# Nanobody design against a transposase IS200-like domain-containing protein

Target, transposase IS200-like domain-containing protein: MARYRKESHTVSDIKYHFVWITKYRYEVLKGSVAFRLRELLRQGCEANGIEILKGGIQKDHVHMLLSCPTNIAPSEIMQRLKGRTSKLLQEEFPELRKKYWGQHIWGRGYFCGTVGEVDQKMIEEYIANQGKEEGNDNFKIGEE

Starting nanobody, numbered sequentially along the chain: EVQLVESGGGLVQAGGSLRLSCVASGISYRLGFMAWYRQPPGNERDWVATISDQEIEYADSVKGRFTVSRDNAKNTLYLQMNSLEPEDTATYYCWDIIRGIWGQGTLVTVSS

Co-folded model of the target and the binder:
């Protein structure tokens, strides 16, 4: 479903499809790490006024369909989400910190595409169909 | 609807060069986030390289020898392979990270 801010003035959100990857494509986003990553991403989005329309975590990459305030650039959104998750995950998971030697767990690259209403439904279905975790959750975690 | 078709594989002597292409059809996004993988005979697929809008990252085994490029106007991803070694013999696949779609693969055989 498309989401609008119901205001007397404008529709004032922009929808982005973000995809980003683990550095070196290590398959570290599984088990407790993946579940914690989902929590941290939800917290980061809430703190920045960002609504998660759909999300998916795979072993070595993350998909998110986000409705974002127009005053935050995509690069800043990625910096905030990647920075916080890399720091906190490595604090909480020593084996992850060892694998990356305390360095950033994410590659610097990401995809960002703006999304219209028609494309949104297609992207939501695509994200939902990649995961093997069941349920009506809008943020799924994939399996091997 | 989305299809990836690799081409450009073949037989080449060690030390030679080869350029692979991956043409995408039916996509609604540009080729913003793509990867090359390879599967040596009798082995699992190995990551080769990833290209995004911000950077290109290579596996250590191919750094300095392989170059990825992209032409979004033609929906085509390229892999330029130089200084080929027999160990580079594999079926090479392109992978659309965003859509989770693999191509059919193209065989590269490097002979000594």
């Amino acid at each position: 479903m498309a989401r609008y801010r119901k205001e007397s003035h404008t529709v004032s959100d922009i929808k982005y499809h973000f995809v980003w990857i683990t550095k070196y494509r290590y398959e570290v986003l599984k088990g407790s790490v993946a579940f914690r990553l989902r929590e941290l991403l939800r917290q980061g989005c809430e703190a920045n006024g960002i609504e998660i329309l759909k999300g998916g975590i795979q072993k070595d990459h993350v998909h998110m369909l986000l409705s974002c305030p127009t005053n935050i650039a995509p690069s800043e959104i990625m910096q905030r989400l990647k920075g916080r998750t890399s720091k906190l995950l490595q604090e909480e998971f020593p084996e992850l910190r060892k694998k990356y030697w305390g360095q950033h767990i994410w590659g610097r690259g990401y995809f960002c595409g703006t999304v219209g209403e028609v494309d949104q439904k297609m992207i939501e279905e695509y994200i939902a169909n990649q995961g093997k975790e069941e349920g009506n959750d809008n943020f799924k975690i994939g399996e091997e | 609807e989305v299809q990836l078709v690799e081409s450009g594989g073949g037989l080449v002597q060690a030390g030679g060069s080869l350029r692979l292409s991956c043409v995408a059809s039916g996509i609604s996004y540009r080729l913003g986030f793509m990867a090359w993988y390879r599967q040596p005979p009798g082995n699992e697929r190995d990551w080769v390289a990833t290209i995004s809008d911000q950077e290109i990252e290579y596996a250590d085994s191919v750094k300095g020898r392989f170059t990825v490029s992209r032409d979004n106007a033609k929906n085509t991803l390229y892999l330029q392979m130089n200084s080929l070694e027999p160990e580079d013999t594999a079926t090479y696949y392109c992978w659309d990270i965003i859509r989770g779609i693999w191509g059919q693969g193209t065989l590269v055989t490097v002979s000594s």

All structures and binding outcomes here come from computation, not from experiment.

## CDR3 and CDR2 side chains

Step 1 changes the starting design, our initial reference, by I98Y, and predicted affinity falls sharply. The binder's Ile98 rests against the target's Phe111 and hydrogen-bonds through its backbone to Tyr126. Tyrosine leaves no reliable binding mode, perhaps because the site suits a compact hydrophobic group.

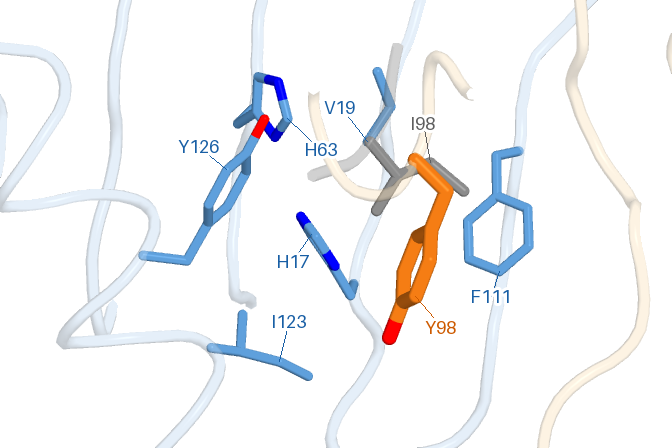
I98Y near the target's Val19, Phe111 and Tyr126, with the old side chain gray, the new one orange and target residues blue. Dashes in these pictures mark polar contacts in a single prediction; some don't hold up in repeat predictions, and the text doesn't count them.

Step 2, E55D, gives a better predicted binder and becomes the reference. Glu55 hydrogen-bonds to the backbone of the target's Arg108 and Gly109, whereas Asp55 forms a salt bridge with Arg108. The shorter acid may place its charge more favorably, although contacts also shift elsewhere.

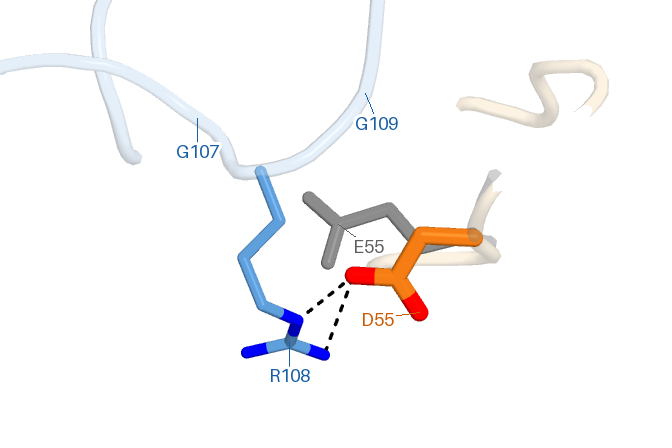
E55D beside the target's Arg108 and Gly109.

Step 3 tries D55W, which is predicted to be very harmful. Tryptophan replaces the acid facing the target's Arg108 with a large neutral ring, and the complex becomes uncertain. Asp55 stays.

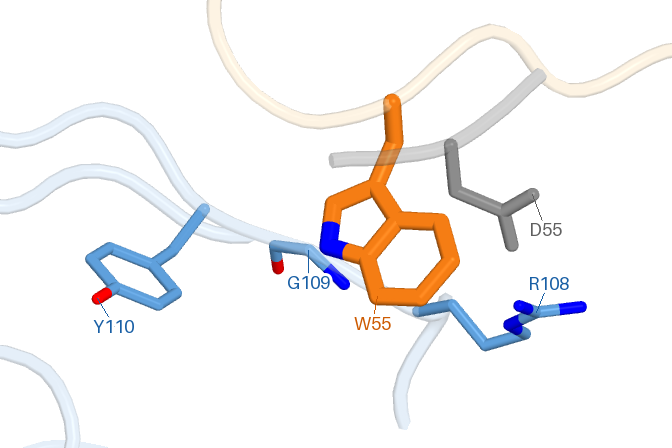
D55W with the target's Arg108, Gly109 and Tyr110.

With I98R in step 4, predicted affinity falls steeply. Ile98 makes a nonpolar contact with the target's Phe111, but arginine yields no dependable placement of the binder. Length and charge may both be unwelcome here, and isoleucine remains.

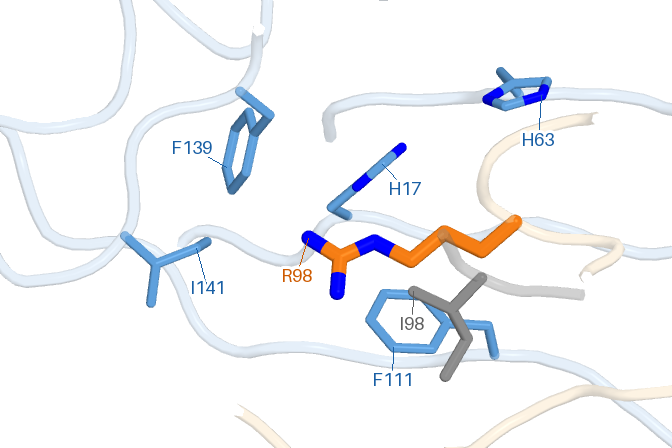
I98R near the target's His17, His63 and Phe111.

## CDR1 and the target's strands

Step 5 combines Y29S and F33L; predicted affinity rises, and both enter the reference. Tyr29 touches the target's Phe111, while Ser29 has no lasting contact. Phe33 spreads across target residues 19–21 and 109–111, while Leu33 meets just Val19 and Phe111. The binder's Arg30 also regains a hydrogen bond to the backbone of the target's Cys112. Smaller side chains may let the loop settle, but neither change can be credited separately.

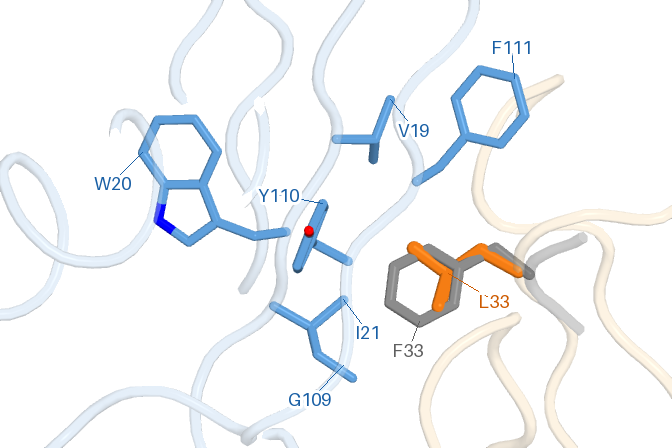
F33L over the target's Val19, Ile21 and Phe111.

## CDR3 between strand and helix

Step 6, G100L, makes a much poorer predicted binder and is dropped. Gly100 only grazes the target's Tyr126. Leucine lies against Tyr126 and Gln130, but the binder's Ile97 loses the target's His61. The loop may need glycine's small size or backbone freedom.

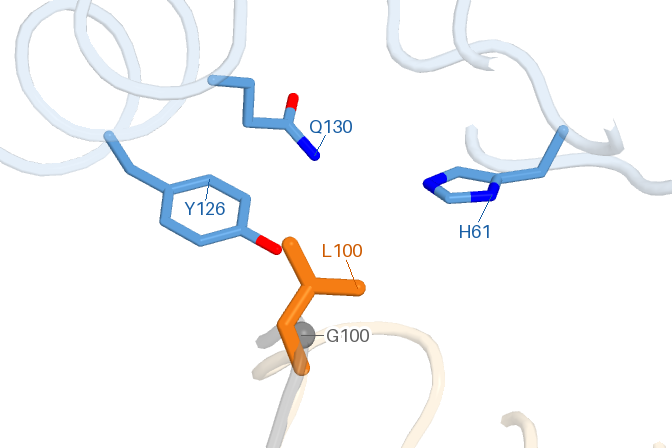
G100L near the target's His61, Tyr126 and Gln130.

In step 7, I97K is predicted to be strongly harmful, so Ile97 is kept. It nestles against the target's Ile21, Arg25 and His61, whereas lysine gives no trustworthy complex. A positive charge beside Arg25 and a nonpolar side chain is plausibly a poor fit.

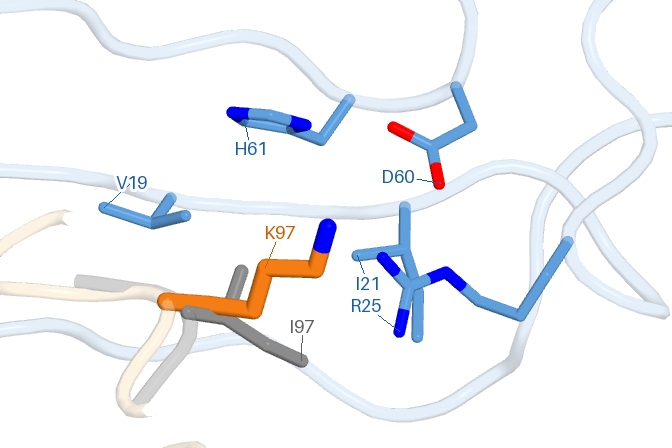
I97K among the target's Ile21, Arg25 and His61.

Predicted affinity rises with R99Y in step 8, which sets a new reference. Arg99 merely brushes the target's Tyr126. Tyr99 hydrogen-bonds to the backbone of Asp119 and lies against Asp119, Met122 and Ile123, pairing a polar anchor with a ring suited to the helix's nonpolar face. The binder's Ile97, Ile98 and Ile101 also gain contacts, which together seem to outweigh the loss of the Asp55 salt bridge.

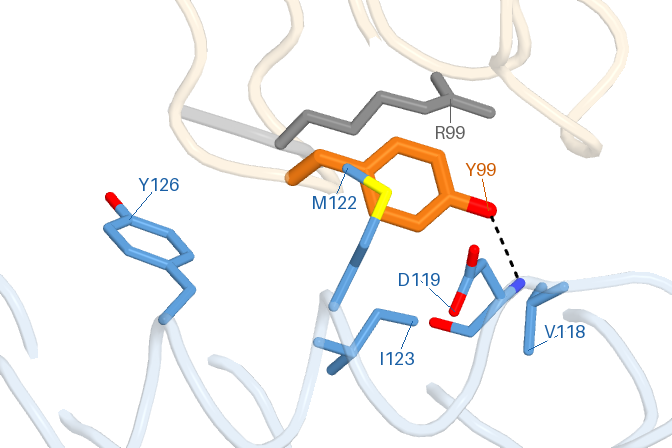
R99Y beside the target's Asp119, Met122, Ile123 and Tyr126.

## Around the target's Gly109 and Phe111

Step 9 introduces S52M and gives a far poorer predicted binder. Ser52 sits against the target's Gly109; methionine also reaches Ile21 and Tyr110. However, the binder's Gln54 and Glu57 lose their hydrogen bonds to the backbone of the target's Tyr110 and Tyr24, respectively. The extra bulk probably displaces CDR2, and serine is retained.

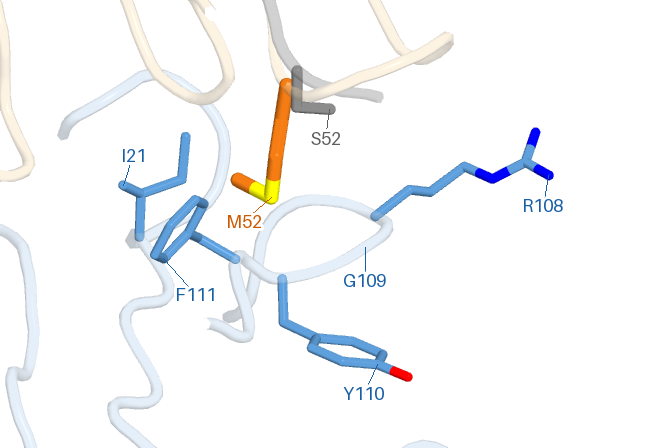
S52M near the target's Ile21, Gly109 and Tyr110.

For I98F in step 10, the fall in predicted affinity is large. Ile98 fits among the target's Val19, Phe111 and Ile123, while phenylalanine meets Phe111 and Met122 in a shifted complex. New polar contacts elsewhere do not compensate, and the change is discarded. Together with tyrosine and arginine, this suggests a site with little room for anything larger than isoleucine.

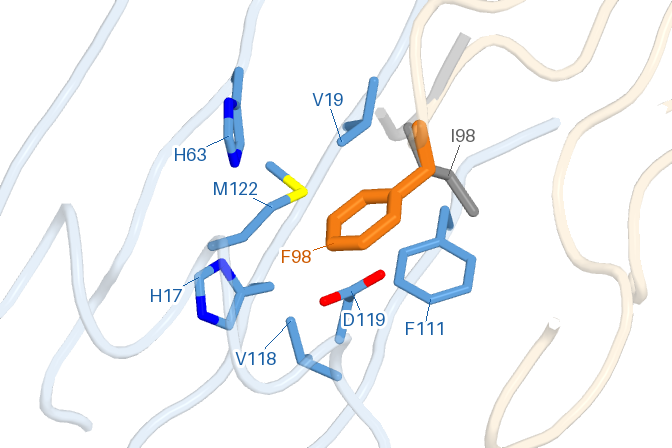
I98F near the target's Val19, Phe111 and Met122.

Step 11 pairs L33F with I97T and is predicted to be harmful, leaving the reference as it is. Phe33 adds the target's Trp20, Gly109 and Tyr110 to leucine's contacts. Thr97 keeps His61 and a backbone hydrogen bond to His63 but loses Ile21. Either ring bulk or weaker nonpolar contact could be responsible.

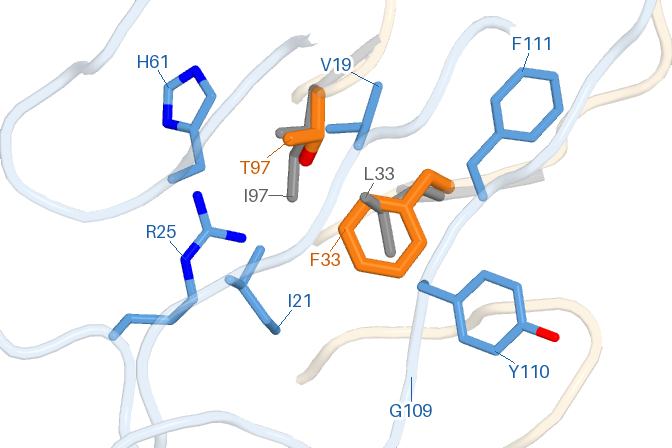
L33F and I97T with the target's Val19, Ile21, His61 and Phe111.

## CDR1 and its surroundings

S28Q, in step 12, leaves predicted affinity about level and is not adopted. Ser28 hydrogen-bonds to the backbone of the target's Asp119, while glutamine only skims Glu117. That hydrogen bond appears dispensable.

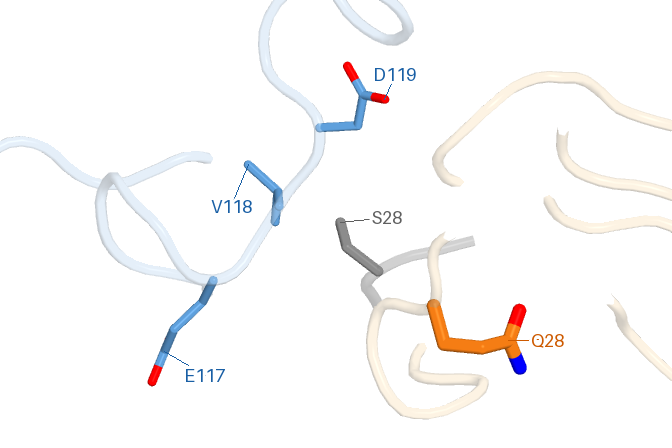
S28Q beside the target's Glu117 and Asp119.

Step 13 makes G32P and E57G together, and predicted affinity falls a long way. Gly32's faint contact with the target's Phe111 disappears with proline. Glu57's hydrogen bond to the backbone of Tyr24 gives way to a glancing contact between Gly57 and the target's Phe35, with the binder docked differently. Stiffening CDR1 or stripping a side chain from CDR2 could each contribute; neither is kept.

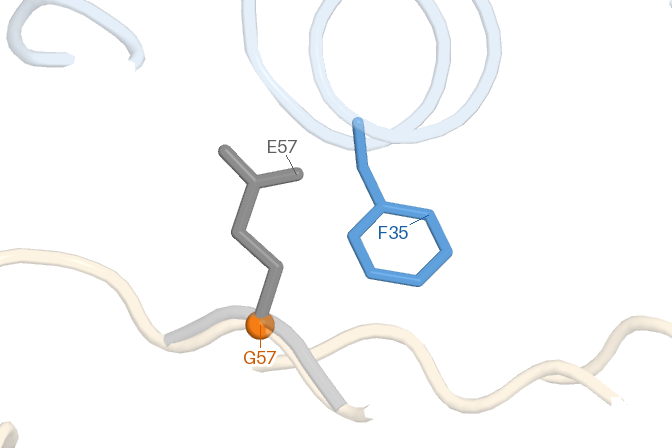
E57G near the target's Phe35, with the old binder laid onto the new pose.

In step 14, L33T produces a much poorer predicted binder. Leu33 covers the target's Val19, Ile21 and Phe111, but with threonine the binding mode is unresolved. Threonine is likely too short and polar for this hydrophobic patch, so leucine stays.

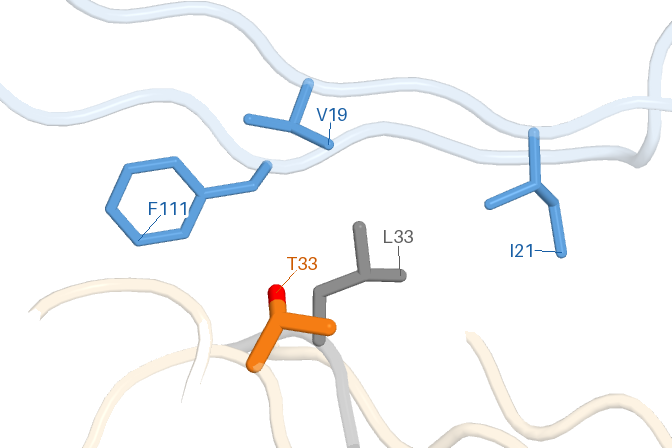
L33T facing the target's Val19, Ile21 and Phe111.

Step 15 tests L33Y, and predicted affinity falls. Tyrosine keeps leucine's partners, adds the target's Trp20 and Tyr110, and hydrogen-bonds to the backbone of Gly109. Elsewhere the Asp55 salt bridge returns, but the binder's Glu57, Ile97 and Ile101 lose contacts. The ring may unsettle the wider fit, and Leu33 is retained.

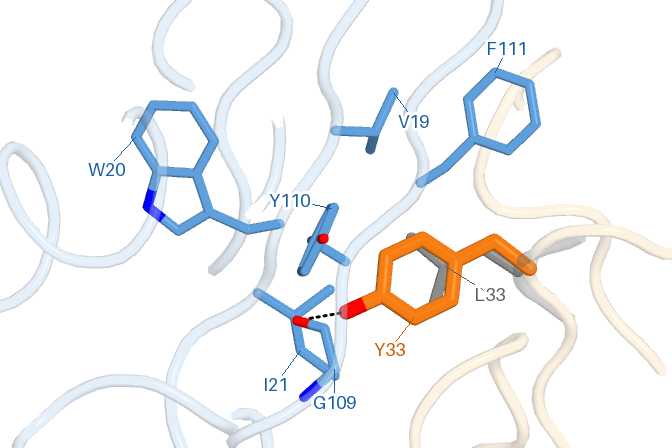
L33Y with the target's Val19, Trp20, Gly109 and Phe111.

## The ends of CDR3

Step 16, I101F, is predicted to be harmless but offers no clear gain, so the reference stands. Both side chains lean on the target's Met122, suggesting that either nonpolar shape serves.

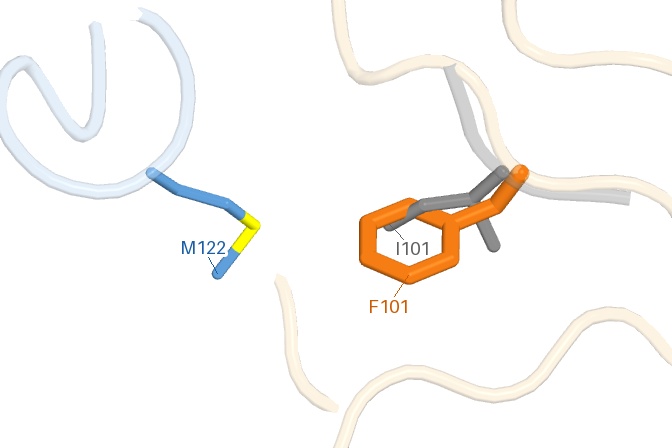
I101F beside the target's Met122.

With W95Q in step 17, the design is a better predicted binder and becomes the reference. Trp95 rests on the target's His61, whereas Gln95 hydrogen-bonds to Arg25, a natural partner for its amide oxygen. The binder's Tyr37 now meets Arg25 too, and Asp55 recovers its salt bridge with Arg108. These gains appear to outweigh the hydrogen bonds lost from the binder's Glu57 and Ile97.

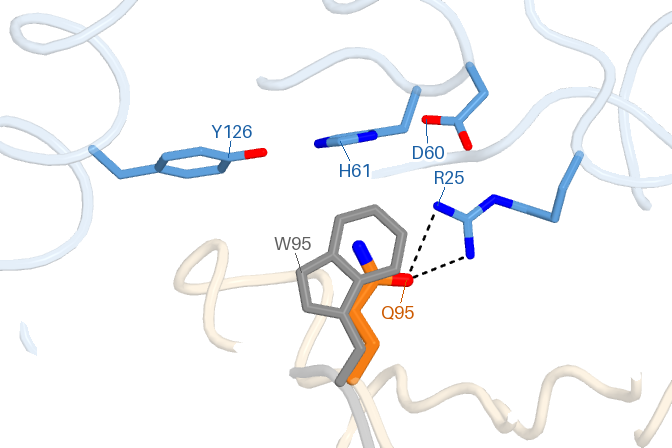
W95Q near the target's Arg25 and His61.

## What this target wants

The best design carries Y29S, F33L, E55D, W95Q and R99Y. It is a far better predicted binder than the start, with a confidently modelled interface.

Final nanobody: EVQLVESGGGLVQAGGSLRLSCVASGISSRLGLMAWYRQPPGNERDWVATISDQDIEYADSVKGRFTVSRDNAKNTLYLQMNSLEPEDTATYYCQDIIYGIWGQGTLVTVSS

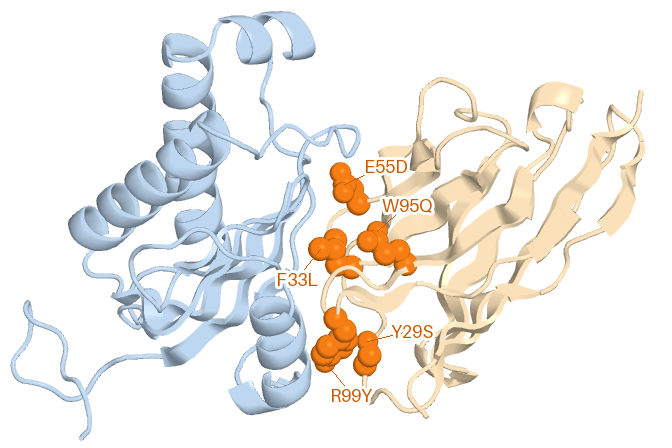
The whole final complex, with the target pale blue, the binder pale orange and side chains that differ from the start as orange spheres.

The predictions favor medium-sized aliphatic side chains over the target's hydrophobic center: Leu33 on Val19 and Phe111, Ile97 on Ile21 and the neighboring Arg25 and His61, and Ile98 on Phe111 and Ile123. Beside these, the binder's Tyr99 covers the helix at Met122 and Ile123 while hydrogen-bonding to the backbone of Asp119.

Around that center, they favor polar partners for the target's arginines: a short acid at binder position 55 for Arg108 and an amide at 95 for Arg25. A small residue at 52 appears to let the binder's Gln54 reach the backbone of the target's Tyr110. The final model also pairs the binder's Arg30 and Glu57 with the target's Glu117 and Lys23, respectively, though neither is tested alone. Binder positions 28 and 101 tolerate the changes tried.

The predictions argue against rings at binder positions 33, 55 and 98, threonine at 33, positive charge at 97 or 98, and added bulk at 52 or 100. On this surface, a side chain that touches more of the target often lowers predicted affinity when its neighbors lose their own contacts.